# Fitting a nanobody to a PucR family regulator

The target is a PucR family transcriptional regulator from an unclassified Streptomyces, and the sequence used here may be just one domain of it.

Target sequence: MRAVEQLGTLAELLAGVPPEVRGVFGARTLGALGDGMLRETLEVFLANNCSWARTAEALHLHVNTVHYRIERVQVLTGRDLSRLDHKLDLYAALRCL

The site is mostly helical. It includes the target's stretch from E40 to N48, a patch from E57 to L59, and Y91, L94 and R95 near the C-terminus, with D35, G36 and H60 in adjoining loops.

The binder is a 116-residue nanobody, numbered sequentially along its chain rather than by an antibody scheme.

Starting design: EVQLVESGGGQVETGGSLRLSCQASGSTSGIILMAWFRQRPGKEREFVATIRSRSGSPTYGSSVKGRFTISRDNAKSTVYLQMNSLKPEDTAVYYCYAVRLAEESWGQGTQVTVSS

Backbone model:
Amino acid sequence: MRAVEQLGTLAELLAGVPPEVRGVFGARTLGALGDGMLRETLEVFLANNCSWARTAEALHLHVNTVHYRIERVQVLTGRDLSRLDHKLDLYAALRCL
Amino acid sequence: EVQLVESGGGQVETGGSLRLSCQASGSTSGIILMAWFRQRPGKEREFVATIRSRSGSPTYGSSVKGRFTISRDNAKSTVYLQMNSLKPEDTAVYYCYAVRLAEESWGQGTQVTVSS
Repeated sequence: MRAVEQLGTLAELLAGVPPEVRGVFGARTLGALGDGMLRETLEVFLANNCSWARTAEALHLHVNTVHYRIERVQVLTGRDLSRLDHKLDLYAALRCL
Repeated sequence: EVQLVESGGGQVETGGSLRLSCQASGSTSGIILMAWFRQRPGKEREFVATIRSRSGSPTYGSSVKGRFTISRDNAKSTVYLQMNSLKPEDTAVYYCYAVRLAEESWGQGTQVTVSS
């Protein structure tokens, strides 16, 4: 007997949350971030395990630019990207869009 | 999840051209960036070119600028790398890379061999 639903990832768990609930969580957590270059940088940063060097390489930007943009992300979302729980909030919010 | 499949690799003489393709499939809406990396024998993976989904301005690694062109066909969820004026030092496995919703995906790679 196999479960109808495999819940091995955060993305899979979130798929079980009603869409309206996901939408509210995503909008509140991302705040005023928008969908421009700051969000792009956040997504690449999280995708690269918060590595400054790998993020700068993937975006083909100077690492100082990545630092500046991530600082702006923290201001706009009210989240501290040195904290695991805040990284998880942002990652989950992106998966709720 | 995004799956990426590269194609178009092969063997070509110095000065020749190849066009690589990377087809994205699965949950492709929301891809914010696609890129090409390469791994030369005995070396770490290195950046080649990137294209952002909203901005059409691609950027290139210094060793390929002026010779390679990255482009995207959004309708087919496909990214291309036109490689001209190929040199033996371009010999590598070329990998497609994408980021969607803070998750990265890598293709399996396609071999490019440039003979003297």

All structures and binding outcomes here are predictions, with no experimental affinity data behind them. Each trial makes one or more swaps in the parent, the best design so far, and is compared with it.

## CDR3 and the target's helices

What happens when L101V/E103D shortens neighbouring CDR3 side chains? Computed binding goes down sharply. In the parent, L101 rests against the target's R95, while E103 forms a salt bridge with R95 and a hydrogen bond with Y91. Shorter side chains may not reach these partners, but the variant cannot be placed reliably, and neither swap can be blamed alone.

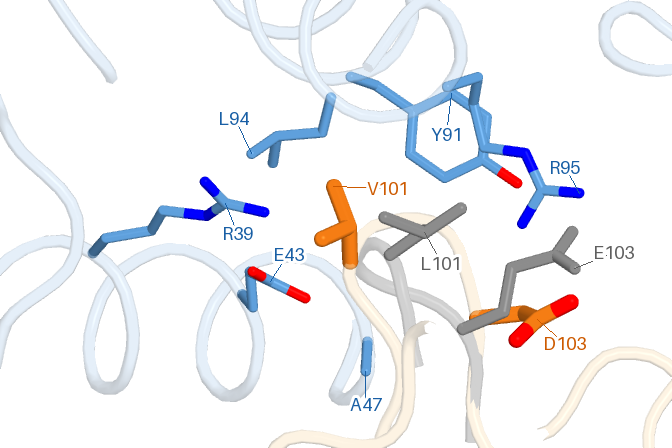
L101V/E103D laid onto the parent's pose near E43, Y91 and R95, with old side chains in gray, new ones in orange and target residues in blue. These views use one predicted model apiece and draw its polar contacts as dashes; the text counts only contacts that most of the models share.

How does L101E fare by itself? It is predicted to diminish binding greatly. Like leucine, the glutamate lies against the target's R95 and bonds to E43 through its backbone, and it adds a backbone hydrogen bond to R95. These contacts do not explain the loss, though a negative charge near E43 could be costly.

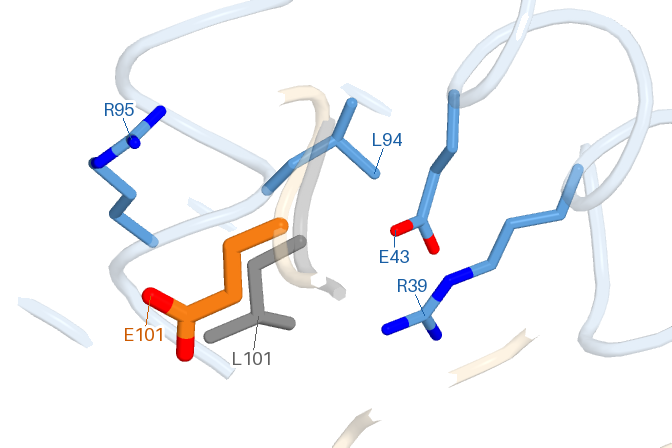
L101E with the target's R39, E43, L94 and R95.

What about E104A, further along CDR3? Computed binding goes up, and this becomes the parent. The glutamate only grazes the target's A47, N48 and R54, and alanine keeps just a light touch on A47. Removing a charge that has no firm partner plausibly helps.

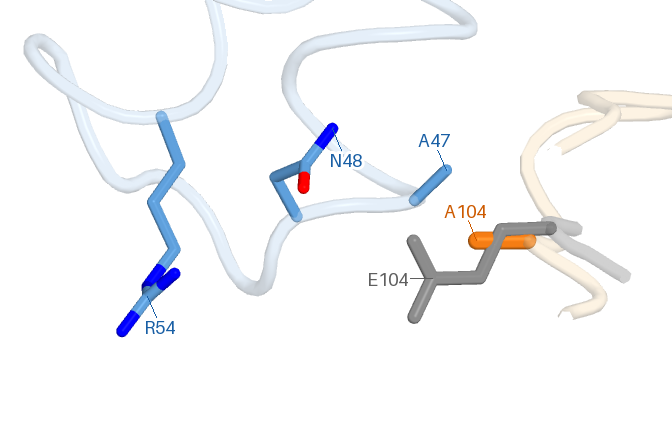
E104A beside the target's A47, N48 and R54.

## CDR1 and CDR2 around D35 and E40

How does I32V/R52M change things? The pair is predicted to boost binding, and both swaps are carried forward. In CDR1, valine sits against the target's E40 and E43, as isoleucine does. In CDR2, methionine gives up arginine's salt bridge to E40 and hydrogen bond to the L59 backbone, and nestles against both residues instead. Nonpolar contact may suit this spot better than charge, though the credit cannot be divided between the swaps.

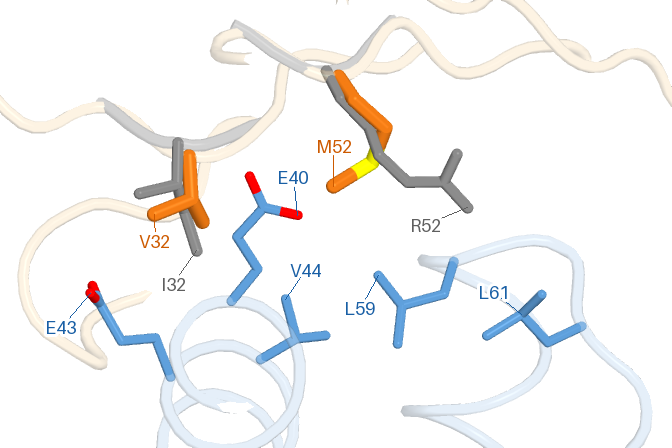
I32V/R52M among the target's E40, E43, V44 and L59.

Does R54K make a difference in CDR2? Computed binding holds about steady, so the parent stays. Lysine reproduces arginine's salt bridge with the target's D35 and its hydrogen bond to that residue's backbone. Either positive side chain appears to serve.

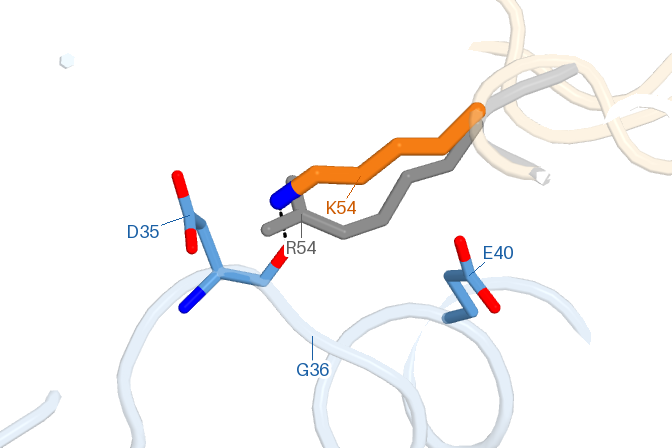
R54K with the target's D35, G36 and E40.

## The Y91 and R95 patch, and the D35 loop

What does A102F/E103L do to CDR3? It is predicted to diminish binding severely. The parent's A102 tucks against the target's E43, L46 and Y91, and E103 pairs with R95. Phenylalanine adds bulk and leucine cannot form a salt bridge, so either could matter, but the variant's position is too uncertain to read new contacts.

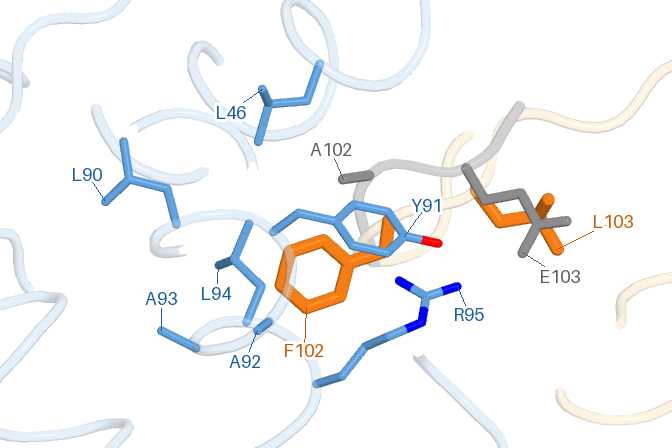
A102F/E103L laid onto the parent's pose near the target's L46, Y91, L94 and R95.

How does R54Y compare with the parent? Computed binding goes down. Tyrosine lies along the target's G36, M37 and E40 and makes a backbone hydrogen bond to E40, but the bonds to D35 disappear. Set beside the lysine result, this suggests that the charge pair is worth more than the added surface.

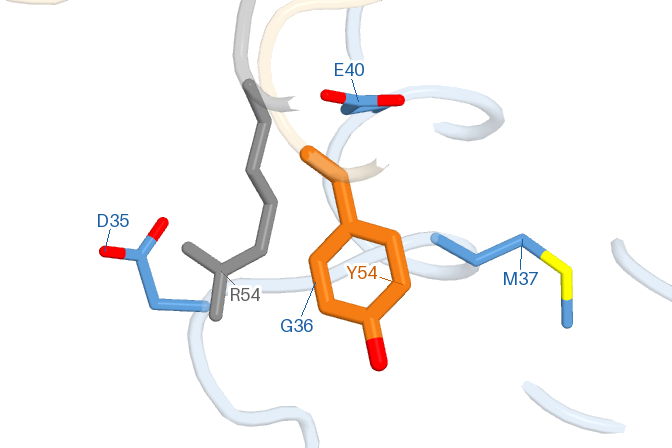
R54Y with the target's D35, G36, M37 and E40.

## The E43 helix and the backbone at A58

What comes of V99A/L101E in CDR3? Computed binding falls a long way, and no dependable binding geometry emerges. The parent's V99 covers the target's E43, V44 and A47, a surface alanine would fill less well. However, L101E is already unfavorable alone in an earlier parent, so this trial says little about V99A itself.

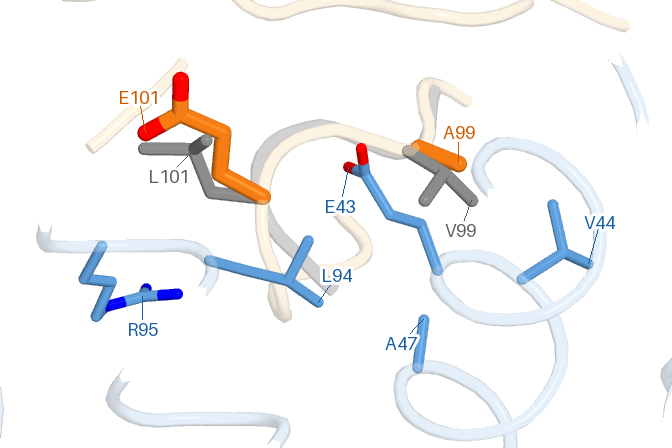
V99A/L101E laid onto the parent's pose near the target's E43, V44, A47 and R95.

And V32Y/T50S, spanning CDR1 and CDR2? This pair is predicted to diminish binding heavily. In the parent, V32 touches the target's E40 and E43, and T50 hydrogen-bonds to the backbone of A58. Serine keeps a hydroxyl, while tyrosine needs far more room than valine. Crowding is a possible cause, but the modelled complex is unreliable and the swaps are not separated.

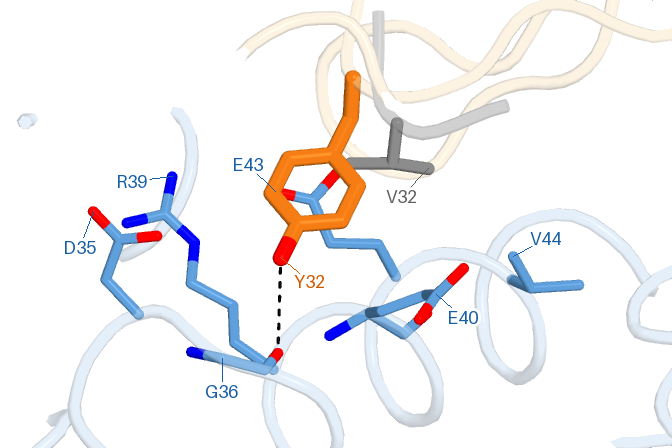
V32Y near the target's R39, E40, E43 and V44.

Where does T50Q/A104L lead? Computed binding goes down steeply, again without a trustworthy placement. Glutamine lengthens the side chain that bonds to the target's A58, and leucine enlarges one that only brushes A47. Either might fit poorly, and this trial cannot tell which.

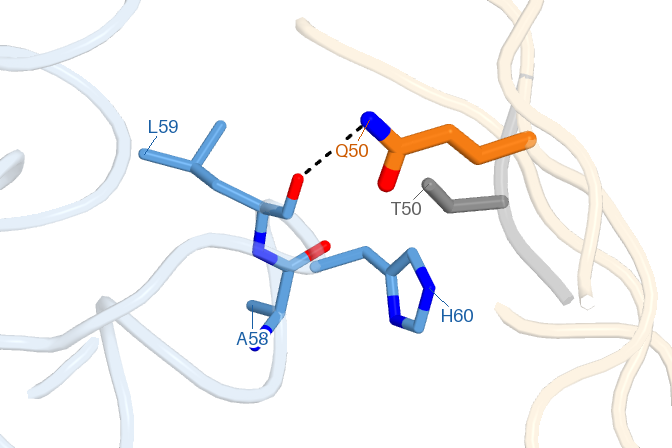
T50Q beside the target's A58, L59 and H60.

What does T50N do on its own? It is predicted to boost binding and joins the parent. Asparagine keeps the hydrogen bond to the target's A58 backbone and adds one to the L59 backbone, while the nanobody's framework residue F37 gains contact with A58. A short amide seems well matched to the backbone exposed at this helix end.

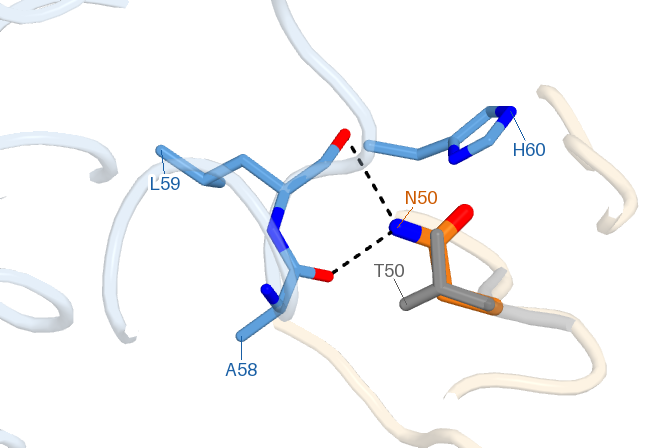
T50N with the target's A58, L59 and H60.

## The L46 and Y91 surface, and D35 again

How does A102F behave without a second swap? Computed binding drops markedly. The ring meets the target's L46, Y91, L94 and R95, but alanine's backbone hydrogen bond to E43 is gone. Elsewhere, the nanobody's F47 loses its hold on E57 and F37 leaves A58. The extra bulk appears to shift the binder, disturbing contacts well away from the swap.

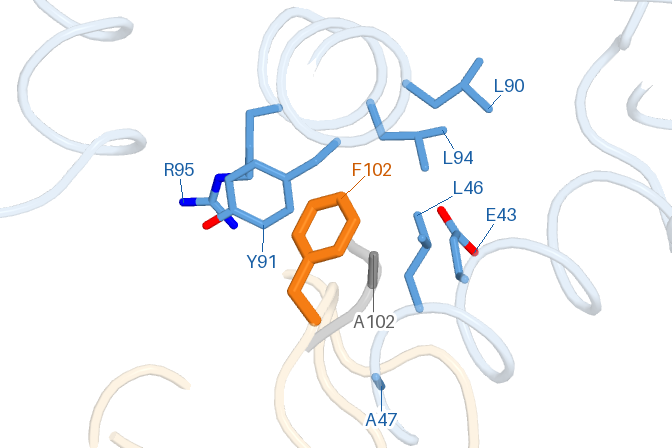
A102F among the target's E43, L46, Y91, L94 and R95.

Does R54K act differently now that N50 is in place? Computed binding is again essentially unchanged, and arginine stays. Lysine preserves the salt bridge and hydrogen bond to the target's D35 but lacks arginine's contact with G36 and E40. That extra contact seems to count for little.

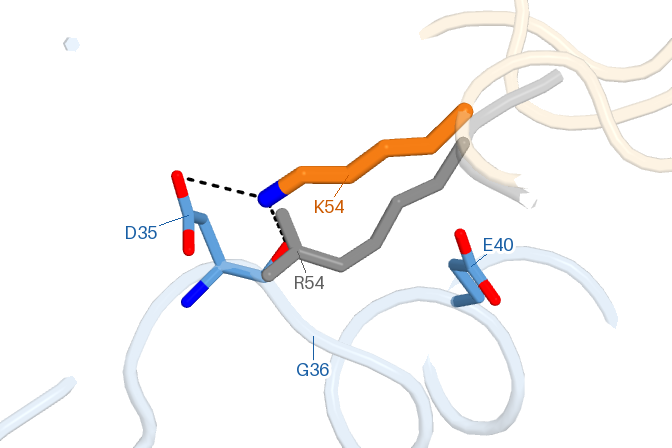
R54K in the N50 parent, with the target's D35, G36 and E40.

## CDR1 between V44 and A58

What follows from L33A in CDR1? It is predicted to diminish binding substantially. Leucine only skims the target's V44 and A58, and alanine still skims V44, so direct contacts hardly account for the drop. Leucine may instead support the neighbouring loops or fill space between the proteins.

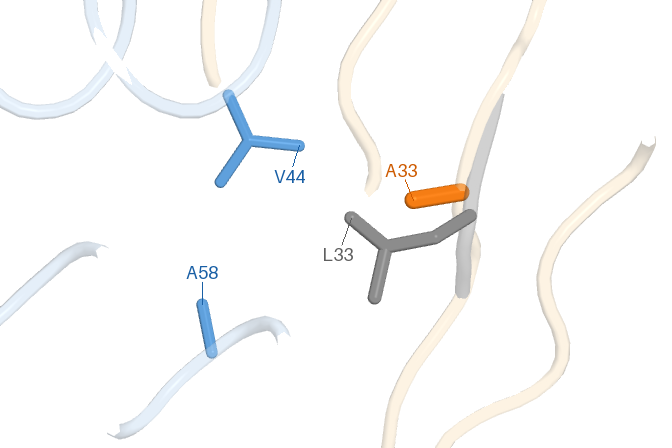
L33A with the target's V44 and A58.

What about L33Y/A102M, which enlarges both positions? Computed binding goes far down. Tyrosine presses against the target's V44, A58 and L59 and hydrogen-bonds to the A58 backbone. Methionine extends alanine's contacts to L94 and R95 but, like phenylalanine, loses the backbone bond to E43. The nanobody's F47 also loses its bond to E57, suggesting that the new contacts come at the expense of the overall fit.

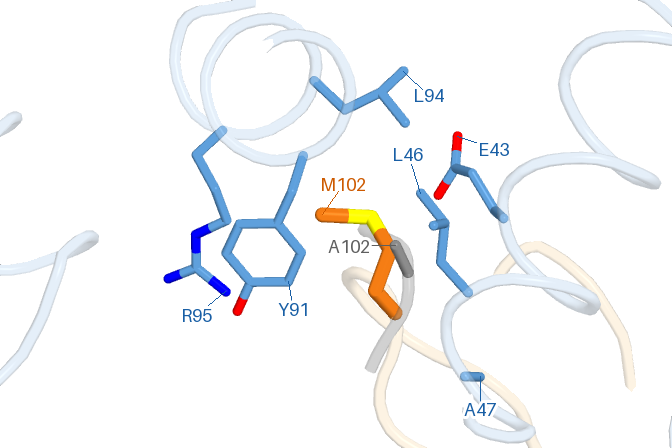
A102M among the target's E43, L46, Y91, L94 and R95.

How does L33Y fare alone? It is predicted to diminish binding, though less than when paired with A102M. Tyrosine again turns leucine's light touch into closer contact with the target's V44, A58 and L59, but the nanobody's F37 and F47 both let go of E57. With alanine also unfavorable, position 33 seems to need an intermediate size.

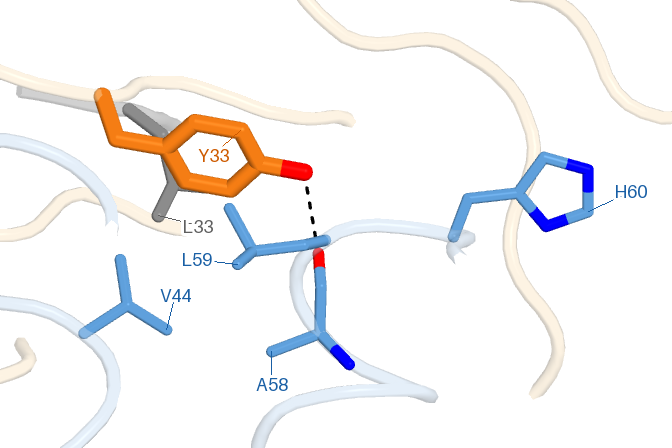
L33Y with the target's V44, A58, L59 and H60.

## The whole interface

The best design carries I32V/T50N/R52M/E104A. It is predicted to bind far better than the starting nanobody, and its interface is modelled with confidence.

Final design: EVQLVESGGGQVETGGSLRLSCQASGSTSGIVLMAWFRQRPGKEREFVANIMSRSGSPTYGSSVKGRFTISRDNAKSTVYLQMNSLKPEDTAVYYCYAVRLAEASWGQGTQVTVSS

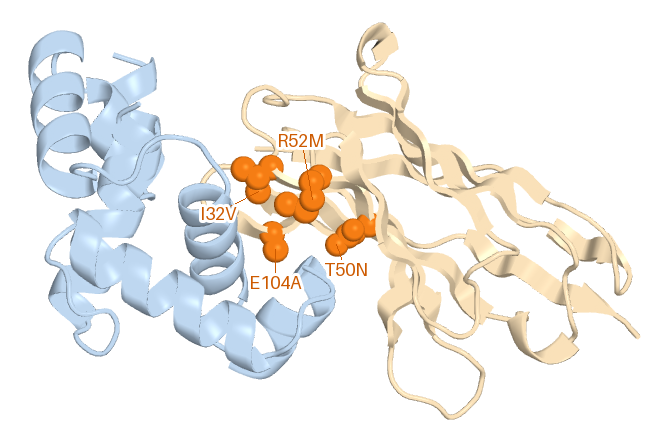
The final complex, with the target in pale blue, the binder in pale orange and side chains that differ from the start as orange spheres.

## What this target wants

Along the target's E43 helix and the Y91 and R95 patch, the predictions favor a close-fitting CDR3. Alanine at 102 leaves the backbone able to bond to E43, and leucine is preferred to glutamate at 101. V99 provides nonpolar contact and E103 pairs with R95, although neither is changed in isolation. At 104, alanine is favored over glutamate.

Around the target's E57 to H60, the predictions favor asparagine at nanobody position 50 for backbone hydrogen bonds, with leucine at 33. The nanobody's F37, F47, T59, Y60 and Y97 also contact this patch, though none is varied. Near the target's E40, the nonpolar V32 and M52 are favored as a pair, while D35 calls for arginine or lysine at 54.

The predictions argue against bulk at 102, a negative charge at 101, tyrosine in place of the positive charge at 54, and a much smaller or larger side chain at 33. Larger residues that gain local contacts repeatedly cost F47 its bond to the target's E57, so a swap is best judged across the whole interface.